The target is a bacterial Activator of Hsp90 ATPase homologue 1/2-like C-terminal domain-containing protein, with the sequence: MTELVQAIAAHQFSAPAERVFDAWLNPADVRAWLSQPIDDNPGFDVRRVETDPRVGGRFTFSDQREQQEAVHWGYYREIDRPATLEFTWFTSEDEEREDSSVVRLTLSPLPQGCEATIVHSMDERYAQWVEQTARGWTMLMRKIDLAVGGE

The starting design is a 70-residue minibinder, with the sequence: MTEREEKLAIAREAKILIERVLERDPQGILFYEQMFYIVMQMNEENIDDYDLEDMRLMLATLQAMDKRTQ

The two are predicted to dock like this:
Amino acid sequence: MTELVQAIAAHQFSAPAERVFDAWLNPADVRAWLSQPIDDNPGFDVRRVETDPRVGGRFTFSDQREQQEAVHWGYYREIDRPATLEFTWFTSEDEEREDSSVVRLTLSPLPQGCEATIVHSMDERYAQWVEQTARGWTMLMRKIDLAVGGE
Amino acid sequence: MTEREEKLAIAREAKILIERVLERDPQGILFYEQMFYIVMQMNEENIDDYDLEDMRLMLATLQAMDKRTQ
Repeated sequence: MTELVQAIAAHQFSAPAERVFDAWLNPADVRAWLSQPIDDNPGFDVRRVETDPRVGGRFTFSDQREQQEAVHWGYYREIDRPATLEFTWFTSEDEEREDSSVVRLTLSPLPQGCEATIVHSMDERYAQWVEQTARGWTMLMRKIDLAVGGE
Repeated sequence: MTEREEKLAIAREAKILIERVLERDPQGILFYEQMFYIVMQMNEENIDDYDLEDMRLMLATLQAMDKRTQ
């Protein structure tokens, strides 16, 4: 039995919950925030973004790294607009086979914008990366905020 | 340089690059978590279990990530 650890990140968005929720599912939005530069980091060189936004549907994202396209994917487990989105998140076939990497996004409305919380549950072998994973989701949410808020 | 010696040199450089990349660009862990884990498991006792071409691709990916963060 695989033991799990959790990385937890929170971010307050300027956009309303519905807009933020949709940005996770709309391929054009996903491409935009993956490509969004932040601080001194350029965005990803995004090649493919495909989303099948239904329970059991697959999403796929890829970016170009030197001579190789890096592919990342998962499956939607819960879609409860605009409050909850849960999906698996795989960087390899081994992780997919183990089916132990799950991300849960929750959105709570605020008077202006919304508060988002991400809980990423993953295999305990990644325990040393929990803090970095939380910082990674925080940076990604900042990119989403810039992409949807700068409209 | 032997194939084994090249693999060990790649592993050492890759570990340095991972630490530097994660400090500068934490979102990378979200997309390359298994690759980072695999690199961190590499050592003199198991290095012959890894394919040299796969290791060269891992190193190239890390070098690209490092270049983009600096």

The site is a largely hydrophobic cleft between the target's strands, which contribute Phe61, His72 and Trp89, and a helix carrying Thr133, Gly136, Trp137 and Leu140. Around it lie the target's loop aromatics Phe44, Tyr126 and Trp129 and charged residues including Arg65, Glu66, Glu95 and Lys143. The binder occupies the cleft with helix 2, while helices 1 and 3 meet its margins. All structures and effects on binding described here are computational estimates that await testing by experiment. Each variant is built on, and compared with, the working design, meaning the best so far and initially the starting sequence.

The substitution L57F, in helix 3, leaves the ranking about the same. Binder Leu57 only grazes target Gln68, whereas the larger phenylalanine rests against it, and binder Gln34 gains a contact with target Glu95. The added peripheral contact appears to count for little, and Leu57 is retained.

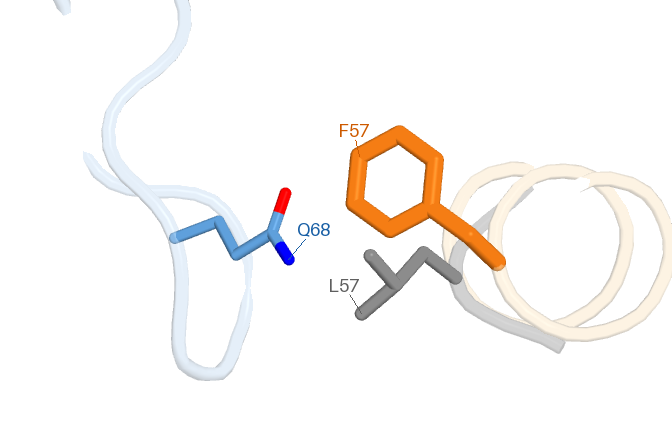
L57F is shown beside target Gln68, with the old side chain in gray, the new one in orange and the target's residues in blue. The close-ups each come from a single predicted structure, whose polar contacts are dashed; the text counts only contacts that most of the models share.

With P26I, at the start of helix 2, predicted affinity falls sharply. Binder Pro26 lies against target Arg135 and Met139, and the isoleucine variant cannot be placed reliably on the target. Proline suits the first turn of a helix, and its compact ring may fit this surface better than a branched side chain.

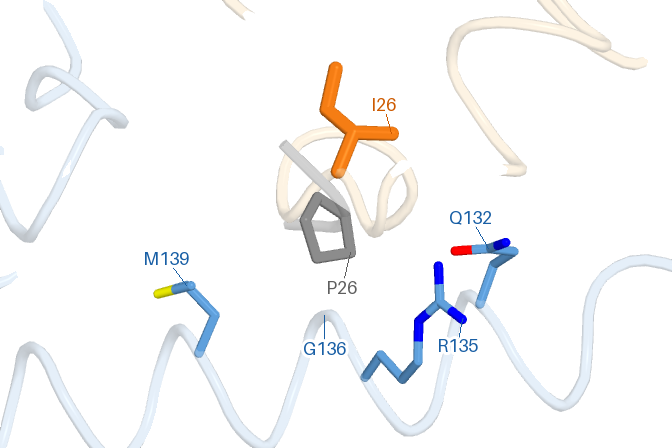
P26I is shown with target Gln132, Arg135, Gly136 and Met139.

The helix 2 variant L30F ranks far lower. Binder Leu30 nestles among target Thr133, Gly136, Trp137 and Leu140 and makes a backbone hydrogen bond to Trp89. With phenylalanine, no dependable binding mode emerges. Both residues are hydrophobic, so the likely difficulty is the size and flat shape of the ring.

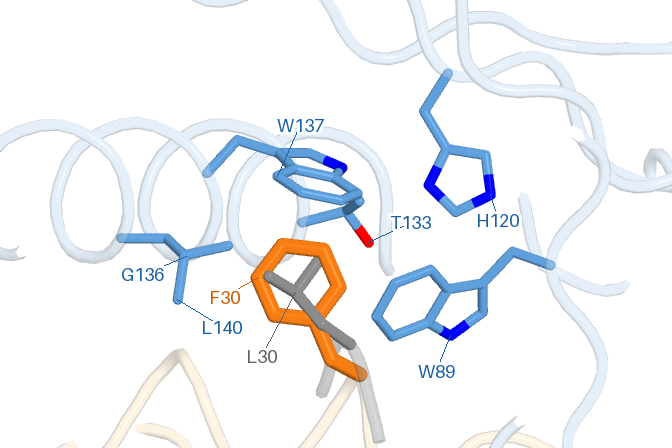
L30F is shown among target Trp89, Thr133, Gly136, Trp137 and Leu140.

When E33D and Q34M are combined in helix 2, predicted affinity falls steeply. In the working design, binder Glu33 touches target Tyr126 close to the like-charged Glu95, and binder Gln34 hydrogen-bonds to target Ser92 and Asp94. The variant's placement is uncertain. Aspartate keeps the negative charge and methionine lacks glutamine's hydrogen-bonding amide, but their effects cannot be separated.

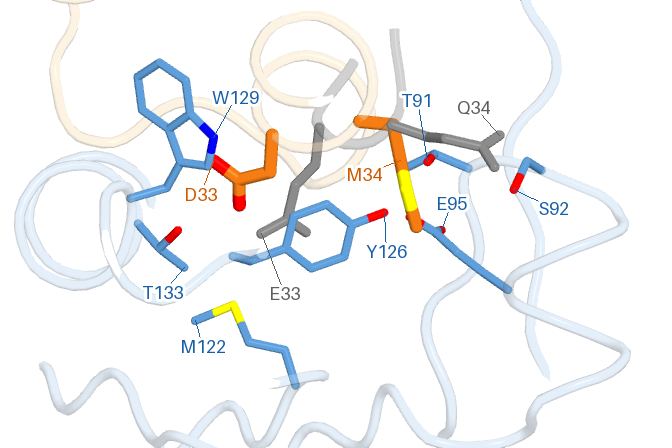
E33D and Q34M are overlaid on the working design's pose, near target Ser92, Glu95 and Tyr126.

L30R ranks far below the working design. The leucine's contacts with target Trp137, Leu140 and their neighbours give way to a complex that cannot be modelled with confidence. Arginine would bring a long, charged side chain into a mostly nonpolar pocket. Together with L30F, this suggests a pocket selective for both shape and chemistry.

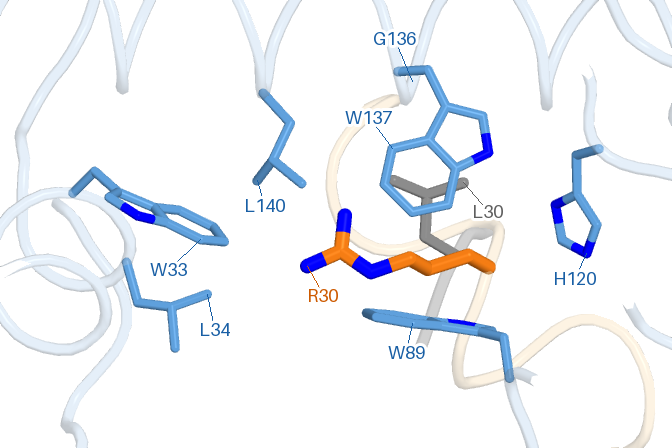
L30R is overlaid on the working design's pose, among target Leu34, Trp89, Trp137 and Leu140.

In the loop before helix 2, D25P causes a large fall in predicted affinity. Binder Asp25 contacts target Asn41, and the proline variant has no well-defined bound position. Aspartate often caps the start of a helix, so losing such a cap, or stiffening the backbone next to binder Pro26, may disturb the turn.

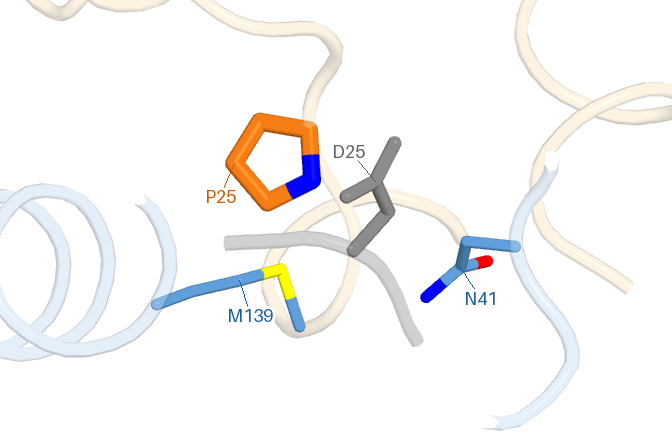
D25P is superimposed on the working design's pose, with target Asn41 and Met139.

The variant carrying I29H, in helix 2, ranks much lower. Binder Ile29 fits against target Trp129, Gln132 and Thr133, while no trustworthy arrangement is found for histidine. A flat, polar ring is probably a poor replacement for the branched hydrocarbon that covers this patch.

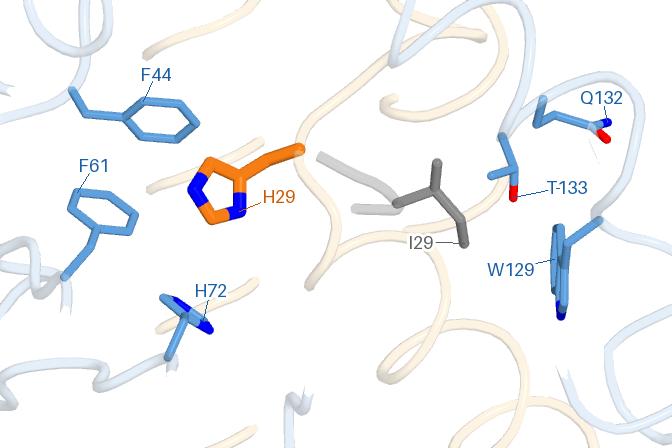
I29H is superimposed on the working design's pose, with target residues including Trp129, Gln132 and Thr133.

Pairing E23Y in helix 1 with I29L makes predicted affinity fall markedly. Binder Glu23 has no persistent target contact, whereas Ile29 meets the target's Trp129 patch, and the variant's own contacts cannot be established. That patch may prefer isoleucine's branching, although an effect of the new tyrosine cannot be excluded.

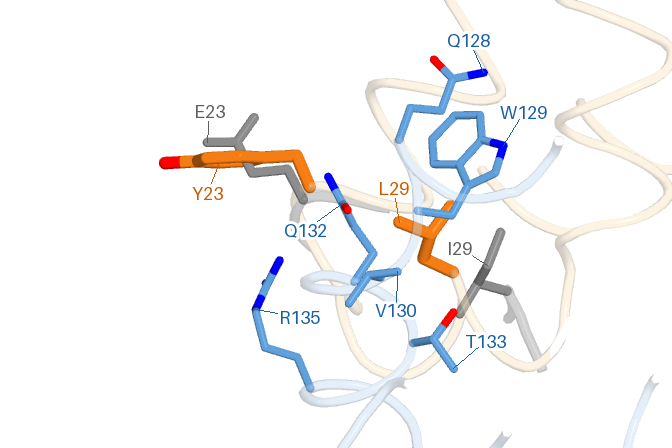
E23Y and I29L are laid onto the working design's pose, near target Trp129, Gln132, Thr133 and Arg135.

P26A together with L30R ranks far lower. The pair replaces both the proline beside target Arg135 and Met139 and the leucine in the cleft, and no reliable complex results. L30R alone produces a large loss, so this variant says little about alanine at position 26.

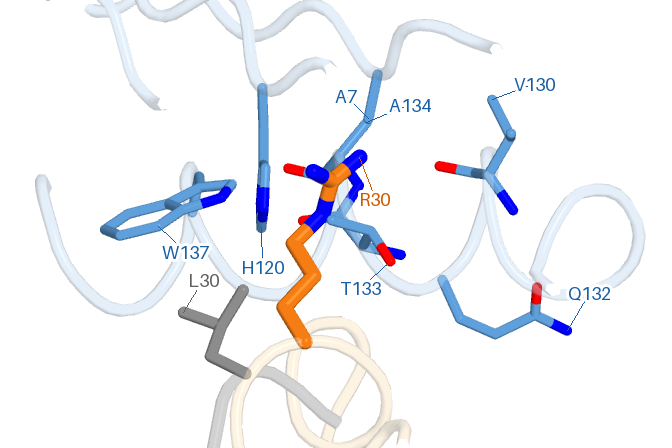
The L30R substitution of this pair is laid onto the working design's pose, near target His120, Thr133 and Trp137.

With Q27A and M40E, both in helix 2, predicted affinity is essentially unchanged. Binder Gln27 contacts target Phe44, Met139 and Lys143 and hydrogen-bonds to the lysine; alanine keeps only Met139 of these and adds Leu140. Binder Glu40 lies against target Trp129 as the methionine does, while binder Ile29 loses touch with target Thr133. Neither the Lys143 hydrogen bond nor the methionine seems essential, and the pair is not carried forward.

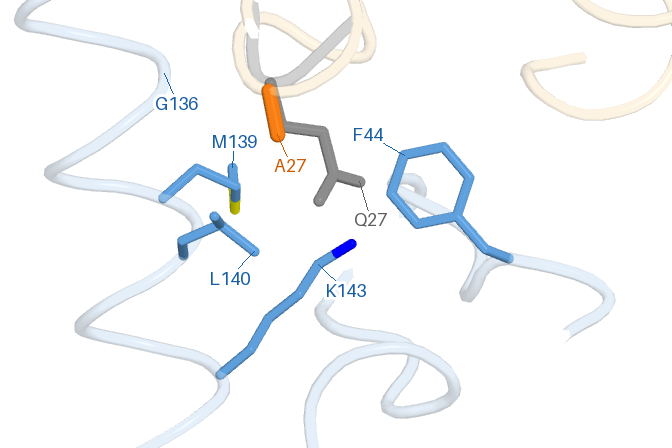
Q27A is shown with target Phe44, Met139, Leu140 and Lys143.

Combining P26Y with Q34V gives a variant that ranks far lower. Binder Pro26 sits against target Arg135 and Met139, and binder Gln34 hydrogen-bonds to target Ser92 and Asp94; with both replaced, the binder's position is unresolved. Tyrosine may be too bulky at the start of helix 2, and a valine side chain cannot form those hydrogen bonds, so either change could be responsible.

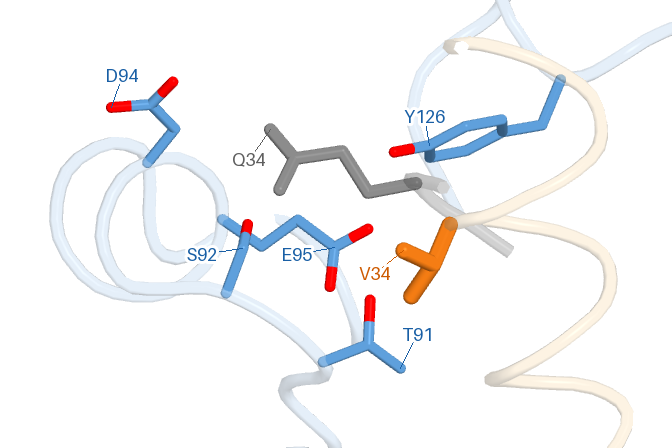
The Q34V substitution of this pair is overlaid on the working design's pose, near target Ser92, Asp94 and Glu95.

The helix 2 substitution Y32H ranks about level with the working design. Histidine preserves the tyrosine's hydrogen bond to target Arg65 but not its packing there. Binder Phe31 loses its contact with target Leu34 and its backbone hydrogen bond to His72, while binder Leu22 gains target Gln132. These shifts apparently have little net effect, and Tyr32 stays.

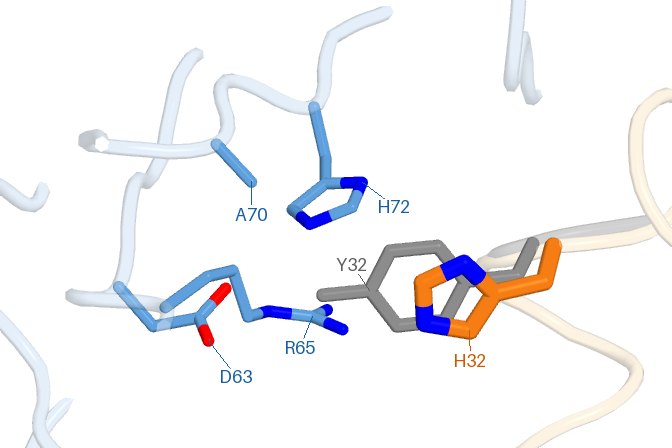
Y32H is shown with target Asp63, Arg65, Ala70 and His72.

With Q27R, predicted affinity falls a long way. The glutamine lies among target Phe44, Met139 and Lys143, and the arginine variant has no clear binding mode. Since alanine is tolerated here alongside M40E, the loss probably reflects what arginine adds: extra length and a positive charge near target Lys143.

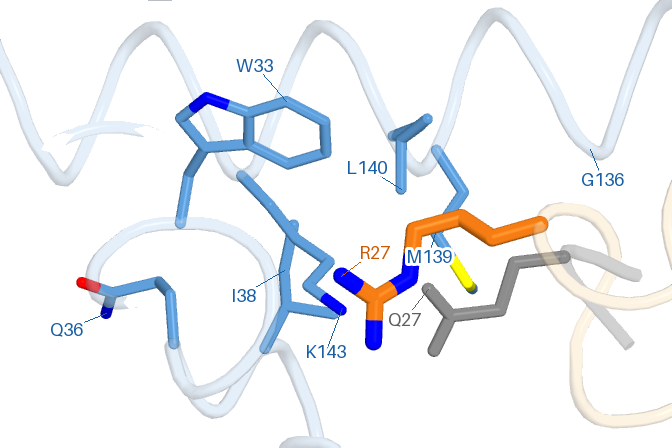
Q27R is superimposed on the working design's pose, near target Ile38, Met139, Leu140 and Lys143.

The loop variant D25Y ranks much lower. Binder Asp25 touches target Asn41, but no contacts can be assigned with confidence to the tyrosine. That two such different replacements as proline and tyrosine both fare badly suggests a role for the aspartate itself, perhaps in capping helix 2.

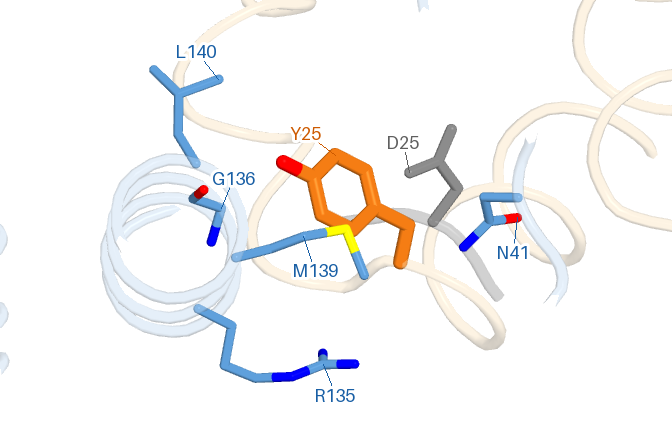
D25Y is laid onto the working design's pose, with target Asn41, Arg135 and Met139.

With E33R, in helix 2, predicted affinity rises sharply. Binder Glu33 holds a negative charge close to target Glu95, whereas arginine forms a salt bridge with it. The arginine keeps the contact with target Tyr126 and hydrogen-bonds to Ser101, His120 and the backbone of Trp89. Elsewhere, binder Leu22 and Pro26 gain contacts with target Gln132 and Gly136, respectively, and binder Glu23 makes a backbone hydrogen bond to target Arg135. Turning a repulsion into an attraction, with a side chain able to reach several acceptors, plausibly explains the gain. This variant becomes the working design.

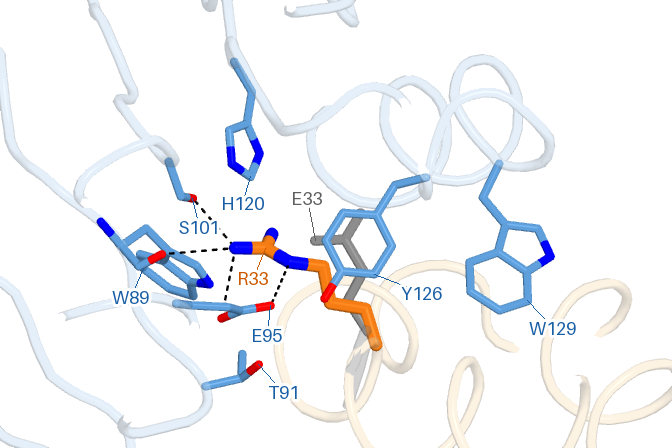
E33R is shown with target Trp89, Glu95, Ser101, His120 and Tyr126.

Adding G28Y in helix 2 and A64D in helix 3 yields a variant that ranks higher. Binder Gly28 has no lasting target contact, whereas tyrosine rests on target Phe44. Binder Ala64 only brushes target Glu66, and aspartate lies against it despite their like charges. Binder Gln27 trades packing on target Phe44 for Lys143, binder Ile29 takes over from Leu22 at target Gln132, and binder Arg68 loses its hydrogen bond to the backbone of target Gly43. Aromatic packing and the removal of a flexible glycine from a helix could both help, but neither substitution is tested alone. Both enter the working design.

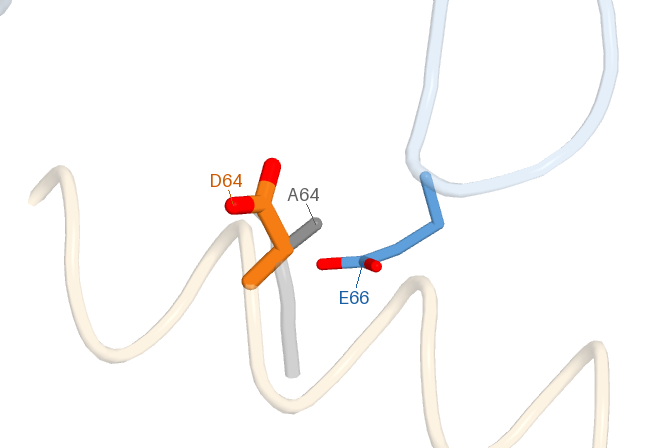
The A64D substitution of this pair is shown beside target Glu66.

T61E, in helix 3, leaves predicted affinity much as it is. Binder Thr61 contacts target Arg65; glutamate keeps that contact, extends to Glu66 and Gln67, and hydrogen-bonds to the backbone of both. Binder Leu57 also meets target Gln67. The added contacts do not account for the level result, although polar groups at the rim must compete with water. Thr61 is kept.

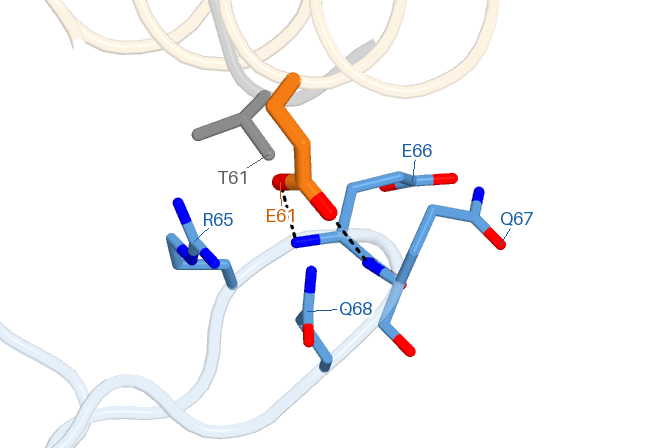
T61E is shown with target Arg65, Glu66, Gln67 and Gln68.

The variant Y28V ranks on a par with the working design. Where binder Tyr28 lies against target Phe44, valine only skims Phe44 and Arg65. Binder Gln27 shifts its packing from target Lys143 back to Phe44, and binder Ile29 and Thr61 lose touch with target Gln132 and Arg65, respectively. An aromatic ring thus appears unnecessary at position 28, and any benefit there may come from replacing glycine. Tyr28 remains.

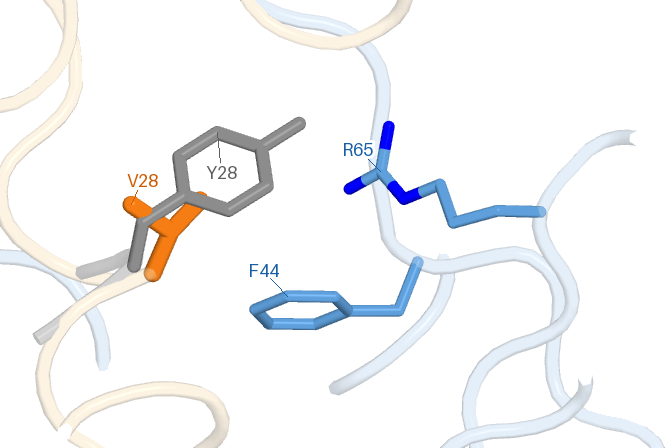
Y28V is shown with target Phe44 and Arg65.

With D64S, predicted affinity holds steady. Serine keeps the contact with target Glu66 and replaces the like-charge pairing with a hydrogen bond, while binder Arg68 regains its bond to the backbone of target Gly43. Charge seems to matter little at this marginal position, perhaps because solvent screens it, and Asp64 is retained.

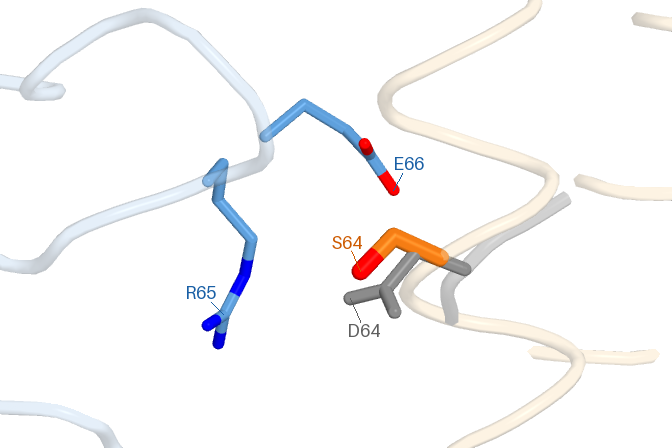
D64S is shown with target Arg65 and Glu66.

The best design overall carries G28Y, E33R and A64D, ranks far above the start and has a confidently predicted interface. Its sequence is: MTEREEKLAIAREAKILIERVLERDPQYILFYRQMFYIVMQMNEENIDDYDLEDMRLMLATLQDMDKRTQ

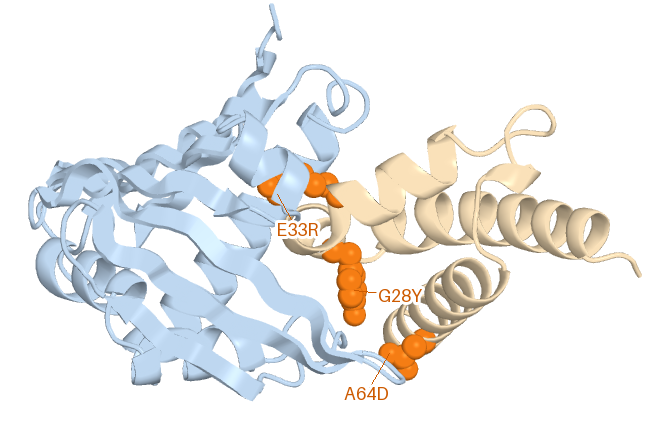
The whole final complex is shown with the target in pale blue, the binder in pale orange and the side chains that differ from the start as orange spheres.

The predictions favor a binder whose helix 2 fills the cleft with closely fitting nonpolar side chains: Ile29 against target Trp129 and Thr133, Leu30 beside target Trp137 and Leu140, and Phe31, which is not varied, among target Phe44, Phe61, His72 and Trp89. Binder Asp25 and Pro26 are preferred at the entry to that helix. The clearest gain comes from arginine at position 33, a long, positive hydrogen-bond donor facing target Glu95. A polar residue at position 34, bonding to target Ser92, also looks useful, although it is changed only in pairs. There is more latitude at position 28, where tyrosine and valine rank alike, and at positions 32, 40, 57, 61 and 64. The predictions argue against a ring or a positive charge at position 30, histidine at 29, arginine at 27 near target Lys143, replacement of the Asp25–Pro26 pair, and a negative charge opposite target Glu95.